# Mutating a helical minibinder against a Gloeobacter ferredoxin

The target was a protein annotated as a ferredoxin from Gloeobacter, possibly a single domain of it. Its binding site was a helical surface mixing hydrophobic and charged side chains. All structures and changes in binding described here came from prediction, not experiment.

Target sequence: MDGSQPAGSVQDQMWRCIDLCLSAHHMCLATAMHRIELGGEAADLAQVRLLLDCAELCQTHANLMSRQSEFHVRVSPLCAEACNRAATACEMLKDDPQAQACAKACRLASESCEKMTYAGSALGATA

Starting binder, 63 residues: MSSSEELAAEVKRLERIYRRLGSNDPEIREIILSIASNFFPLRDLLSPEDRAEFEEFYEELLR

Backbone model:
């Protein structure tokens, strides 16, 4: 319902959220490998597992949105939380360009997931 | 670099990490399997040779 703004905008937000979540997914996997290769404190397995959890939630959220599953609204806030925590973990590697890029991807995905929480509810109620 | 070349590089990187670190550490092995499980559905993007190598590596991780 474009007249009820933002119905058309919600579809654009959903497509963008899918793209951002898939980008965060790939960055988290790459950064998990990166942290293991660095060793030492960077390879803290709790932080590596957090990145893996984030990657899995991002992929799941993107899949649910892609098929307009009724469950995507329930996953959006969880995905946002995981992305924020992954971003924090990445930001702790202050002089690491790979980790900083991952943090940015995760922050963008988290922001988009939060927006989808509200937009998805409106879309799901009328779809 | 193509999506096929990128995936092949990622899989080869992961196998190198496994050979160096994961064969003797169950927790690292489990993490490597988790990462590999994300790449495994995409294996059809690989050349036949790279796919066969990845499938053999993945089978070893599952043991």

On the target, the site comprised H25, L29, A30, A32, M33, H34, I36, E37, L45, V48, R49 and L52, and the binder faced it with helices 1 and 2. Each candidate carried one mutation and was compared with the parent sequence, the best design up to that point.

## I35M

I35M was predicted to be severely damaging. From helix 2, the binder's I35 had rested against target M33 and L52, but with methionine the complex could not be modelled reliably. Both residues are hydrophobic, so shape probably mattered: a longer, more flexible chain may fit poorly where compact, branched isoleucine sat.

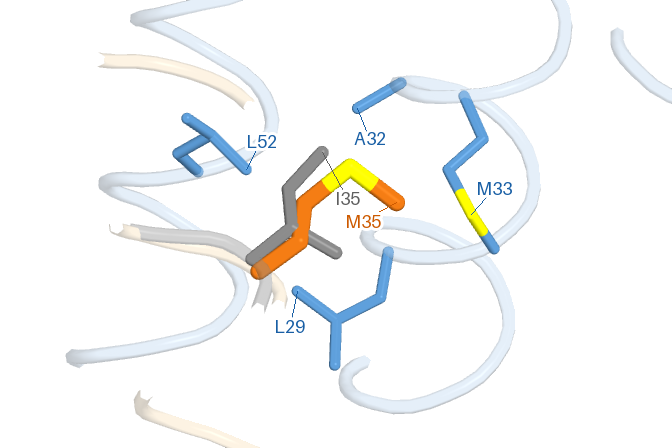
I35M laid onto the parent's pose near target L29, A32, M33 and L52, with the old side chain gray, the new one orange and target residues blue. The close-ups each come from a single predicted structure, whose polar contacts are dashed; the text goes by what most predictions agree on, which may be fewer bonds.

## L42N

The prediction for L42N was advantageous, and this candidate became the parent sequence. Binder position 42 lay in a loop, where neither residue made lasting contact with the target. Asparagine often suits turns and may have helped the loop's conformation, but the contacts did not explain the gain.

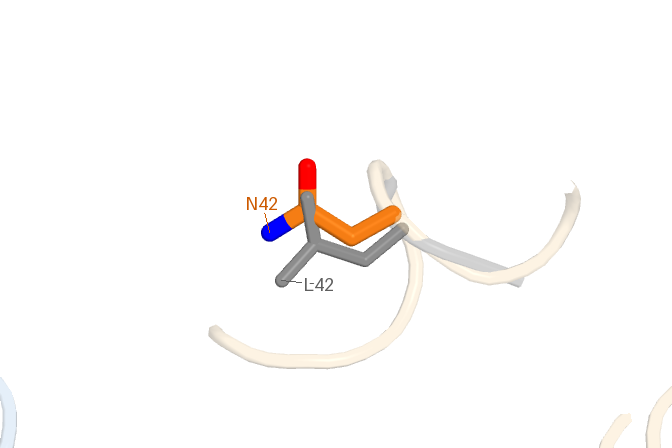
L42N, with no target residue close enough to be drawn.

## S3H

S3H was predicted to be tolerated, with no real change, and was not carried forward. Near the start of the binder's helix 1, neither serine nor the larger histidine engaged the target.

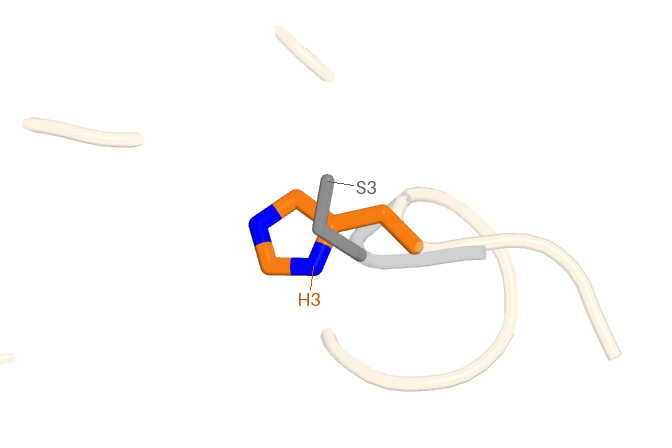
S3H, with no target residue within drawing range.

## L21Y

Introducing L21Y was predicted to be highly damaging. The binder's L21, in helix 1, had made a hydrophobic contact with target I36, and the candidate had no dependable bound arrangement. Tyrosine's rigid ring and polar hydroxyl may have been hard to accommodate against that aliphatic side chain.

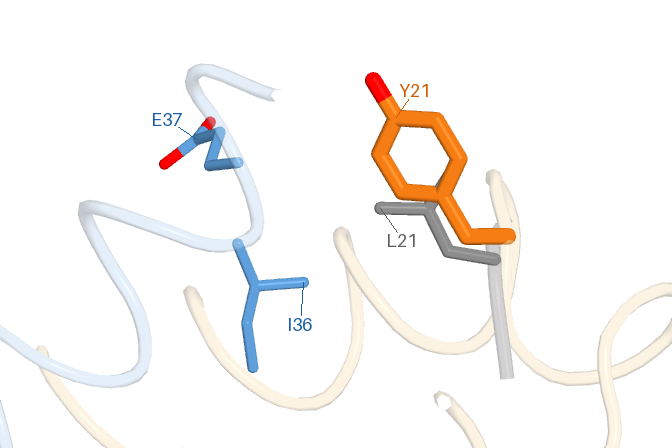
L21Y beside target I36 and E37.

## E10N

E10N was predicted to be advantageous and joined L42N in the parent sequence. In the binder's helix 1, asparagine touched target M33 just as glutamate had, so no new contact accounted for the gain. A shorter, neutral side chain plausibly made a better neighbour for nonpolar methionine, since partly burying a charge is costly.

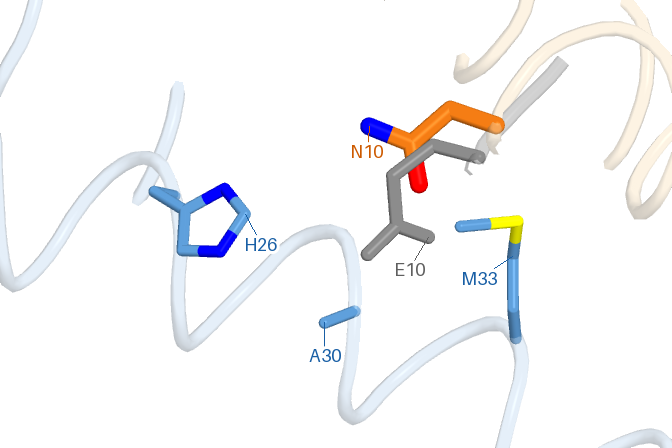
E10N with target H26, A30 and M33.

## S3H in the L42N/E10N background

On this parent sequence, S3H was predicted to be severely damaging. Serine had stayed clear of the target, whereas histidine grazed target H26, and the salt bridge from binder E27 to target R49 disappeared. The new contact may have shifted the binder enough to break that pair. The parent differed from the earlier one only by E10N, so the tolerance predicted before had not transferred to even a close relative.

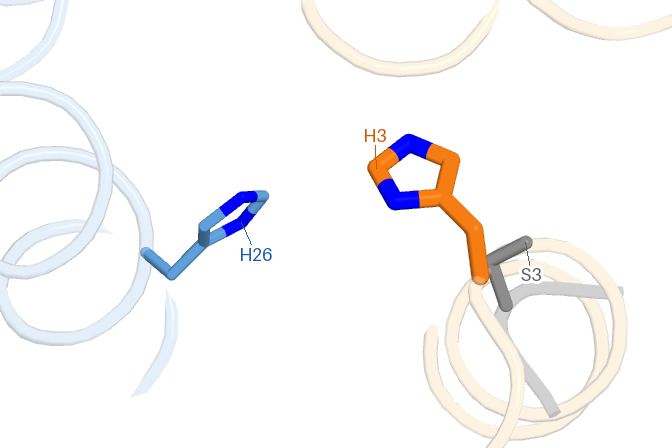
S3H next to target H26.

## L7A

For L7A, the prediction was strongly damaging. Neither residue at this position in the binder's helix 1 held a contact with the target, yet the bridge between binder E27 and target R49 was lost. Leucine may have supported the binder's own fold, so that trimming it disturbed the interface indirectly.

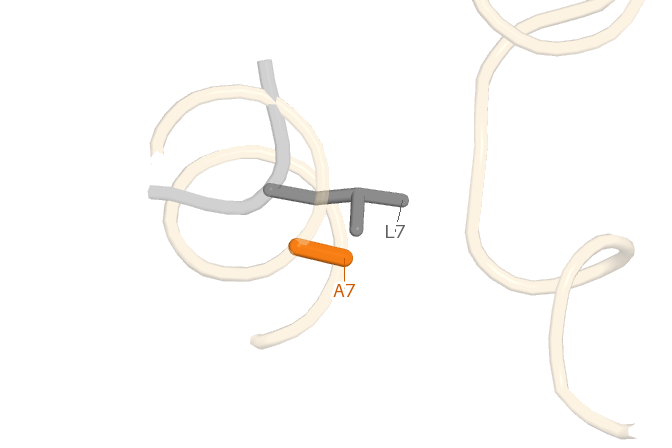
L7A, with no target residue near enough to show.

## D50E

D50E was predicted to be tolerated but offered no advantage, leaving the parent sequence unchanged. It lengthened an acidic side chain in the binder's helix 3 while keeping its charge, and neither version engaged the target.

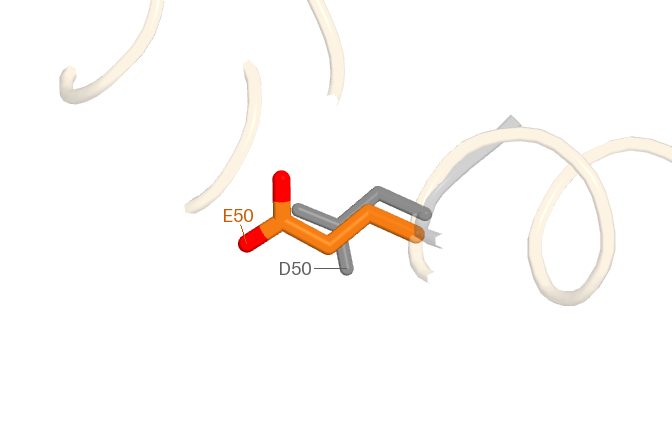
D50E, with no target residue close enough to appear.

## R13S

A heavily damaging effect was predicted for R13S. From helix 1, the binder's R13 had lain against target M33 and E37 and formed a salt bridge with the latter. With serine, no reliable complex emerged, probably because it offered neither the reach nor the positive charge of arginine.

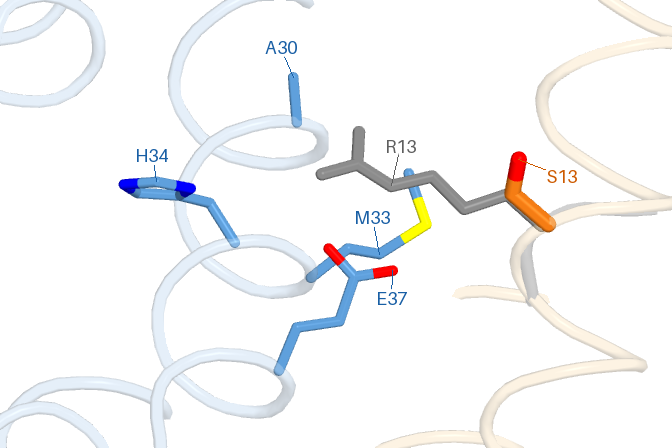
R13S laid onto the parent's pose, with target A30, M33, H34 and E37.

## S34H

S34H was predicted to be damaging, though not severely. The serine in the binder's helix 2 had only brushed target L52, and histidine kept no consistent contact. So light a touch hardly explained the loss, although the bulky ring may have fitted poorly at the edge of the interface.

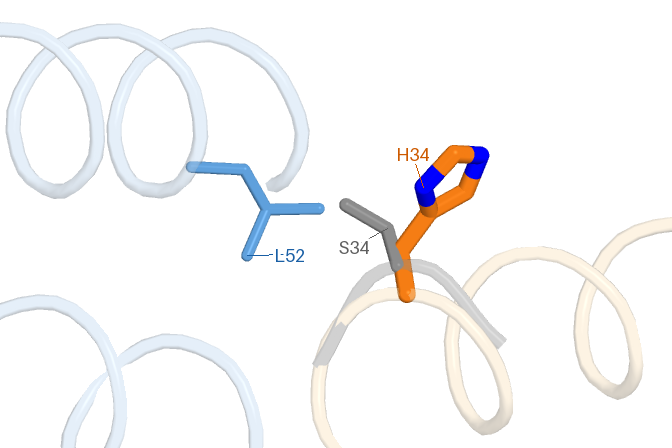
S34H near target L52.

## E27F

E27F was predicted to be very damaging. In helix 2, the binder's E27 had both leaned against target L45 and paired with target R49. Phenylalanine kept the L45 contact but could not form the salt bridge, and the added hydrophobic surface apparently did not compensate.

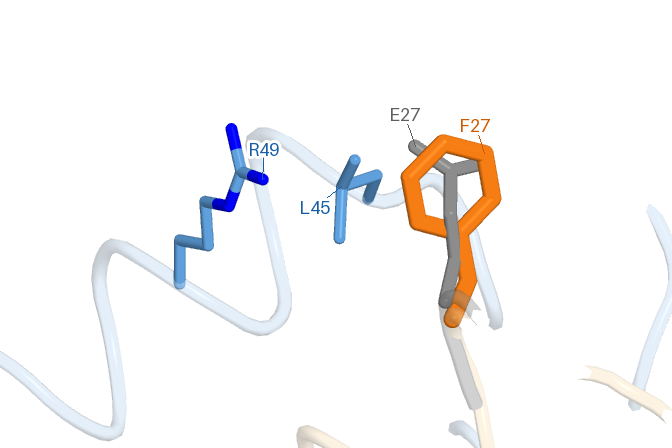
E27F with target L45 and R49.

## E27Y

The candidate carrying E27Y also had a severely damaging prediction. Tyrosine likewise kept the contact with target L45 and lost the bridge to R49. Its hydroxyl can form hydrogen bonds, but seemed no substitute for a charged carboxylate.

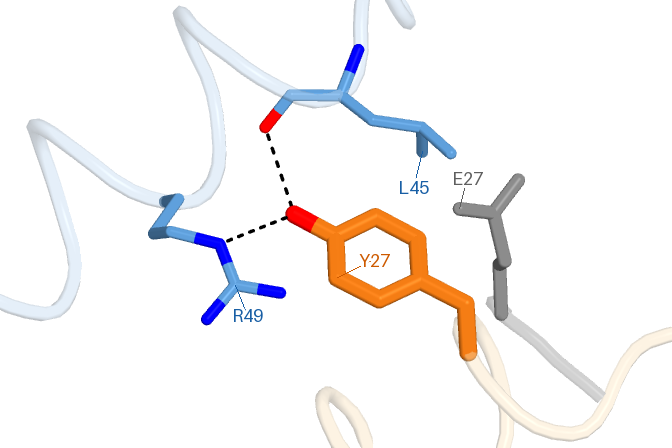
E27Y alongside target L45 and R49.

## R13I

R13I was predicted to be strongly damaging. The parent's contacts with target M33 and E37 gave way to a complex too uncertain to interpret. Isoleucine might suit methionine, but like serine it is shorter than arginine and cannot pair with E37, suggesting that this binder position needed length, positive charge or both.

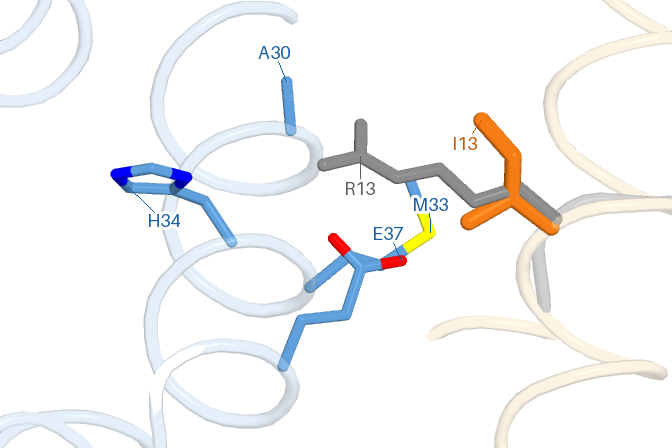
R13I laid onto the parent's pose, near target A30, M33, H34 and E37.

## I17E

I17E came out as severely damaging in the prediction. The binder's I17, in helix 1, had nestled against target M33, I36 and E37, and the candidate could not be placed with confidence. Glutamate would have put a negative charge against hydrophobic side chains and beside the acidic E37, both probably unfavorable.

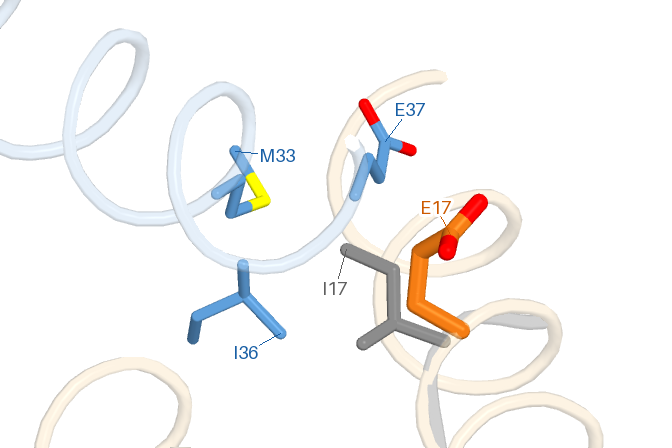
I17E laid onto the parent's pose, with target M33, I36 and E37.

## E27R

Reversing a charge with E27R was predicted to be damaging. Arginine still touched target L45, but the salt bridge was gone and a positive side chain now lay near target R49. The contacts did not explain why this cost less than the aromatic mutations. All three lost the bridge while keeping L45, which pointed to the negative charge as the important feature.

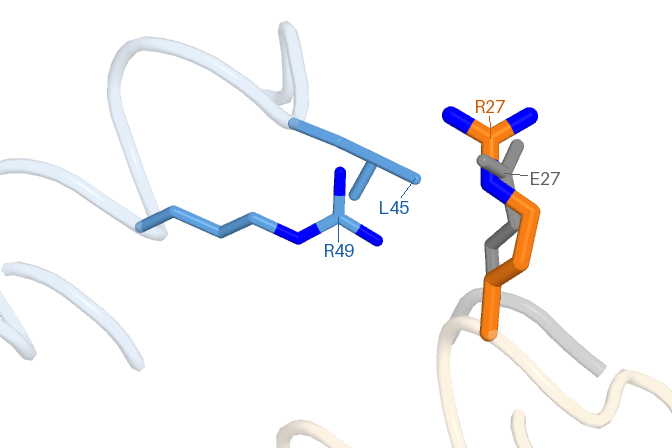
E27R together with target L45 and R49.

## E30Q

E30Q was predicted to be tolerated, with essentially no change, and was not kept. The glutamate in the binder's helix 2 had only skimmed target R49, and glutamine made no persistent contact. Unlike E27, it had formed no salt bridge, which probably made its charge dispensable.

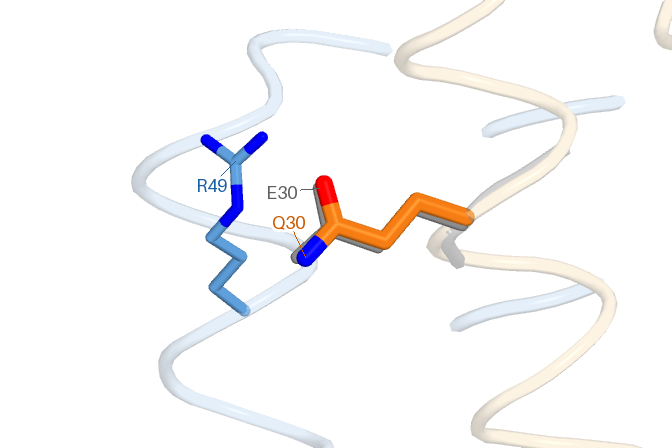
E30Q near target R49.

## The final design

The best design carried E10N/L42N. It was predicted to bind far better than the starting sequence, with a confidently modelled interface.

Final sequence: MSSSEELAANVKRLERIYRRLGSNDPEIREIILSIASNFFPNRDLLSPEDRAEFEEFYEELLR

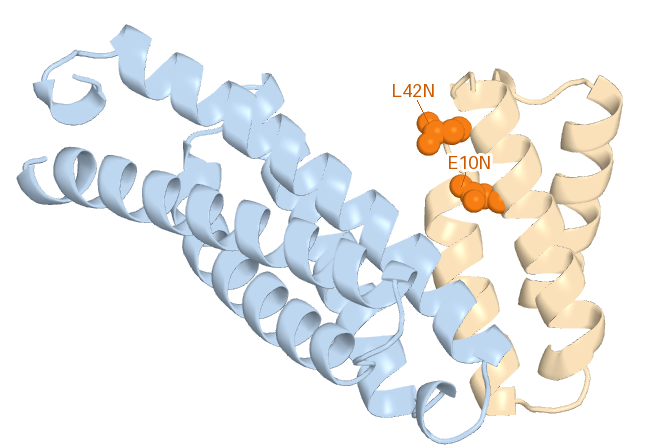
The final complex, with the target pale blue, the binder pale orange and the side chains that differ from the start as orange spheres.

## What this target wants from a binder

The predictions favored hydrophobic cover of the target's nonpolar surface. Binder L14, I17, I35 and F39 gathered around target M33, binder I17 and L21 met target I36, and binder I31 lay against target L45, V48 and L52, the last shared with I35. Binder N38 touched target L29. Of these positions, only 17, 21 and 35 were varied, and each did best with its original branched aliphatic residue. Glutamate at 17, tyrosine at 21 and even methionine at 35 were strongly disfavored.

The predictions also favored complementary charges: arginine at binder position 13 for target E37, and glutamate at 27 for target R49. Every replacement tried at either position was predicted to be damaging, whereas the charge at 30 could go. At position 10, beside target M33, neutral asparagine was preferred to glutamate.

Outside the main contacts, the predictions favored asparagine at binder position 42, leucine at 7 and serine over histidine at 34, and they argued against histidine at 3 once E10N was present. A position with little or no target contact was not necessarily free to change.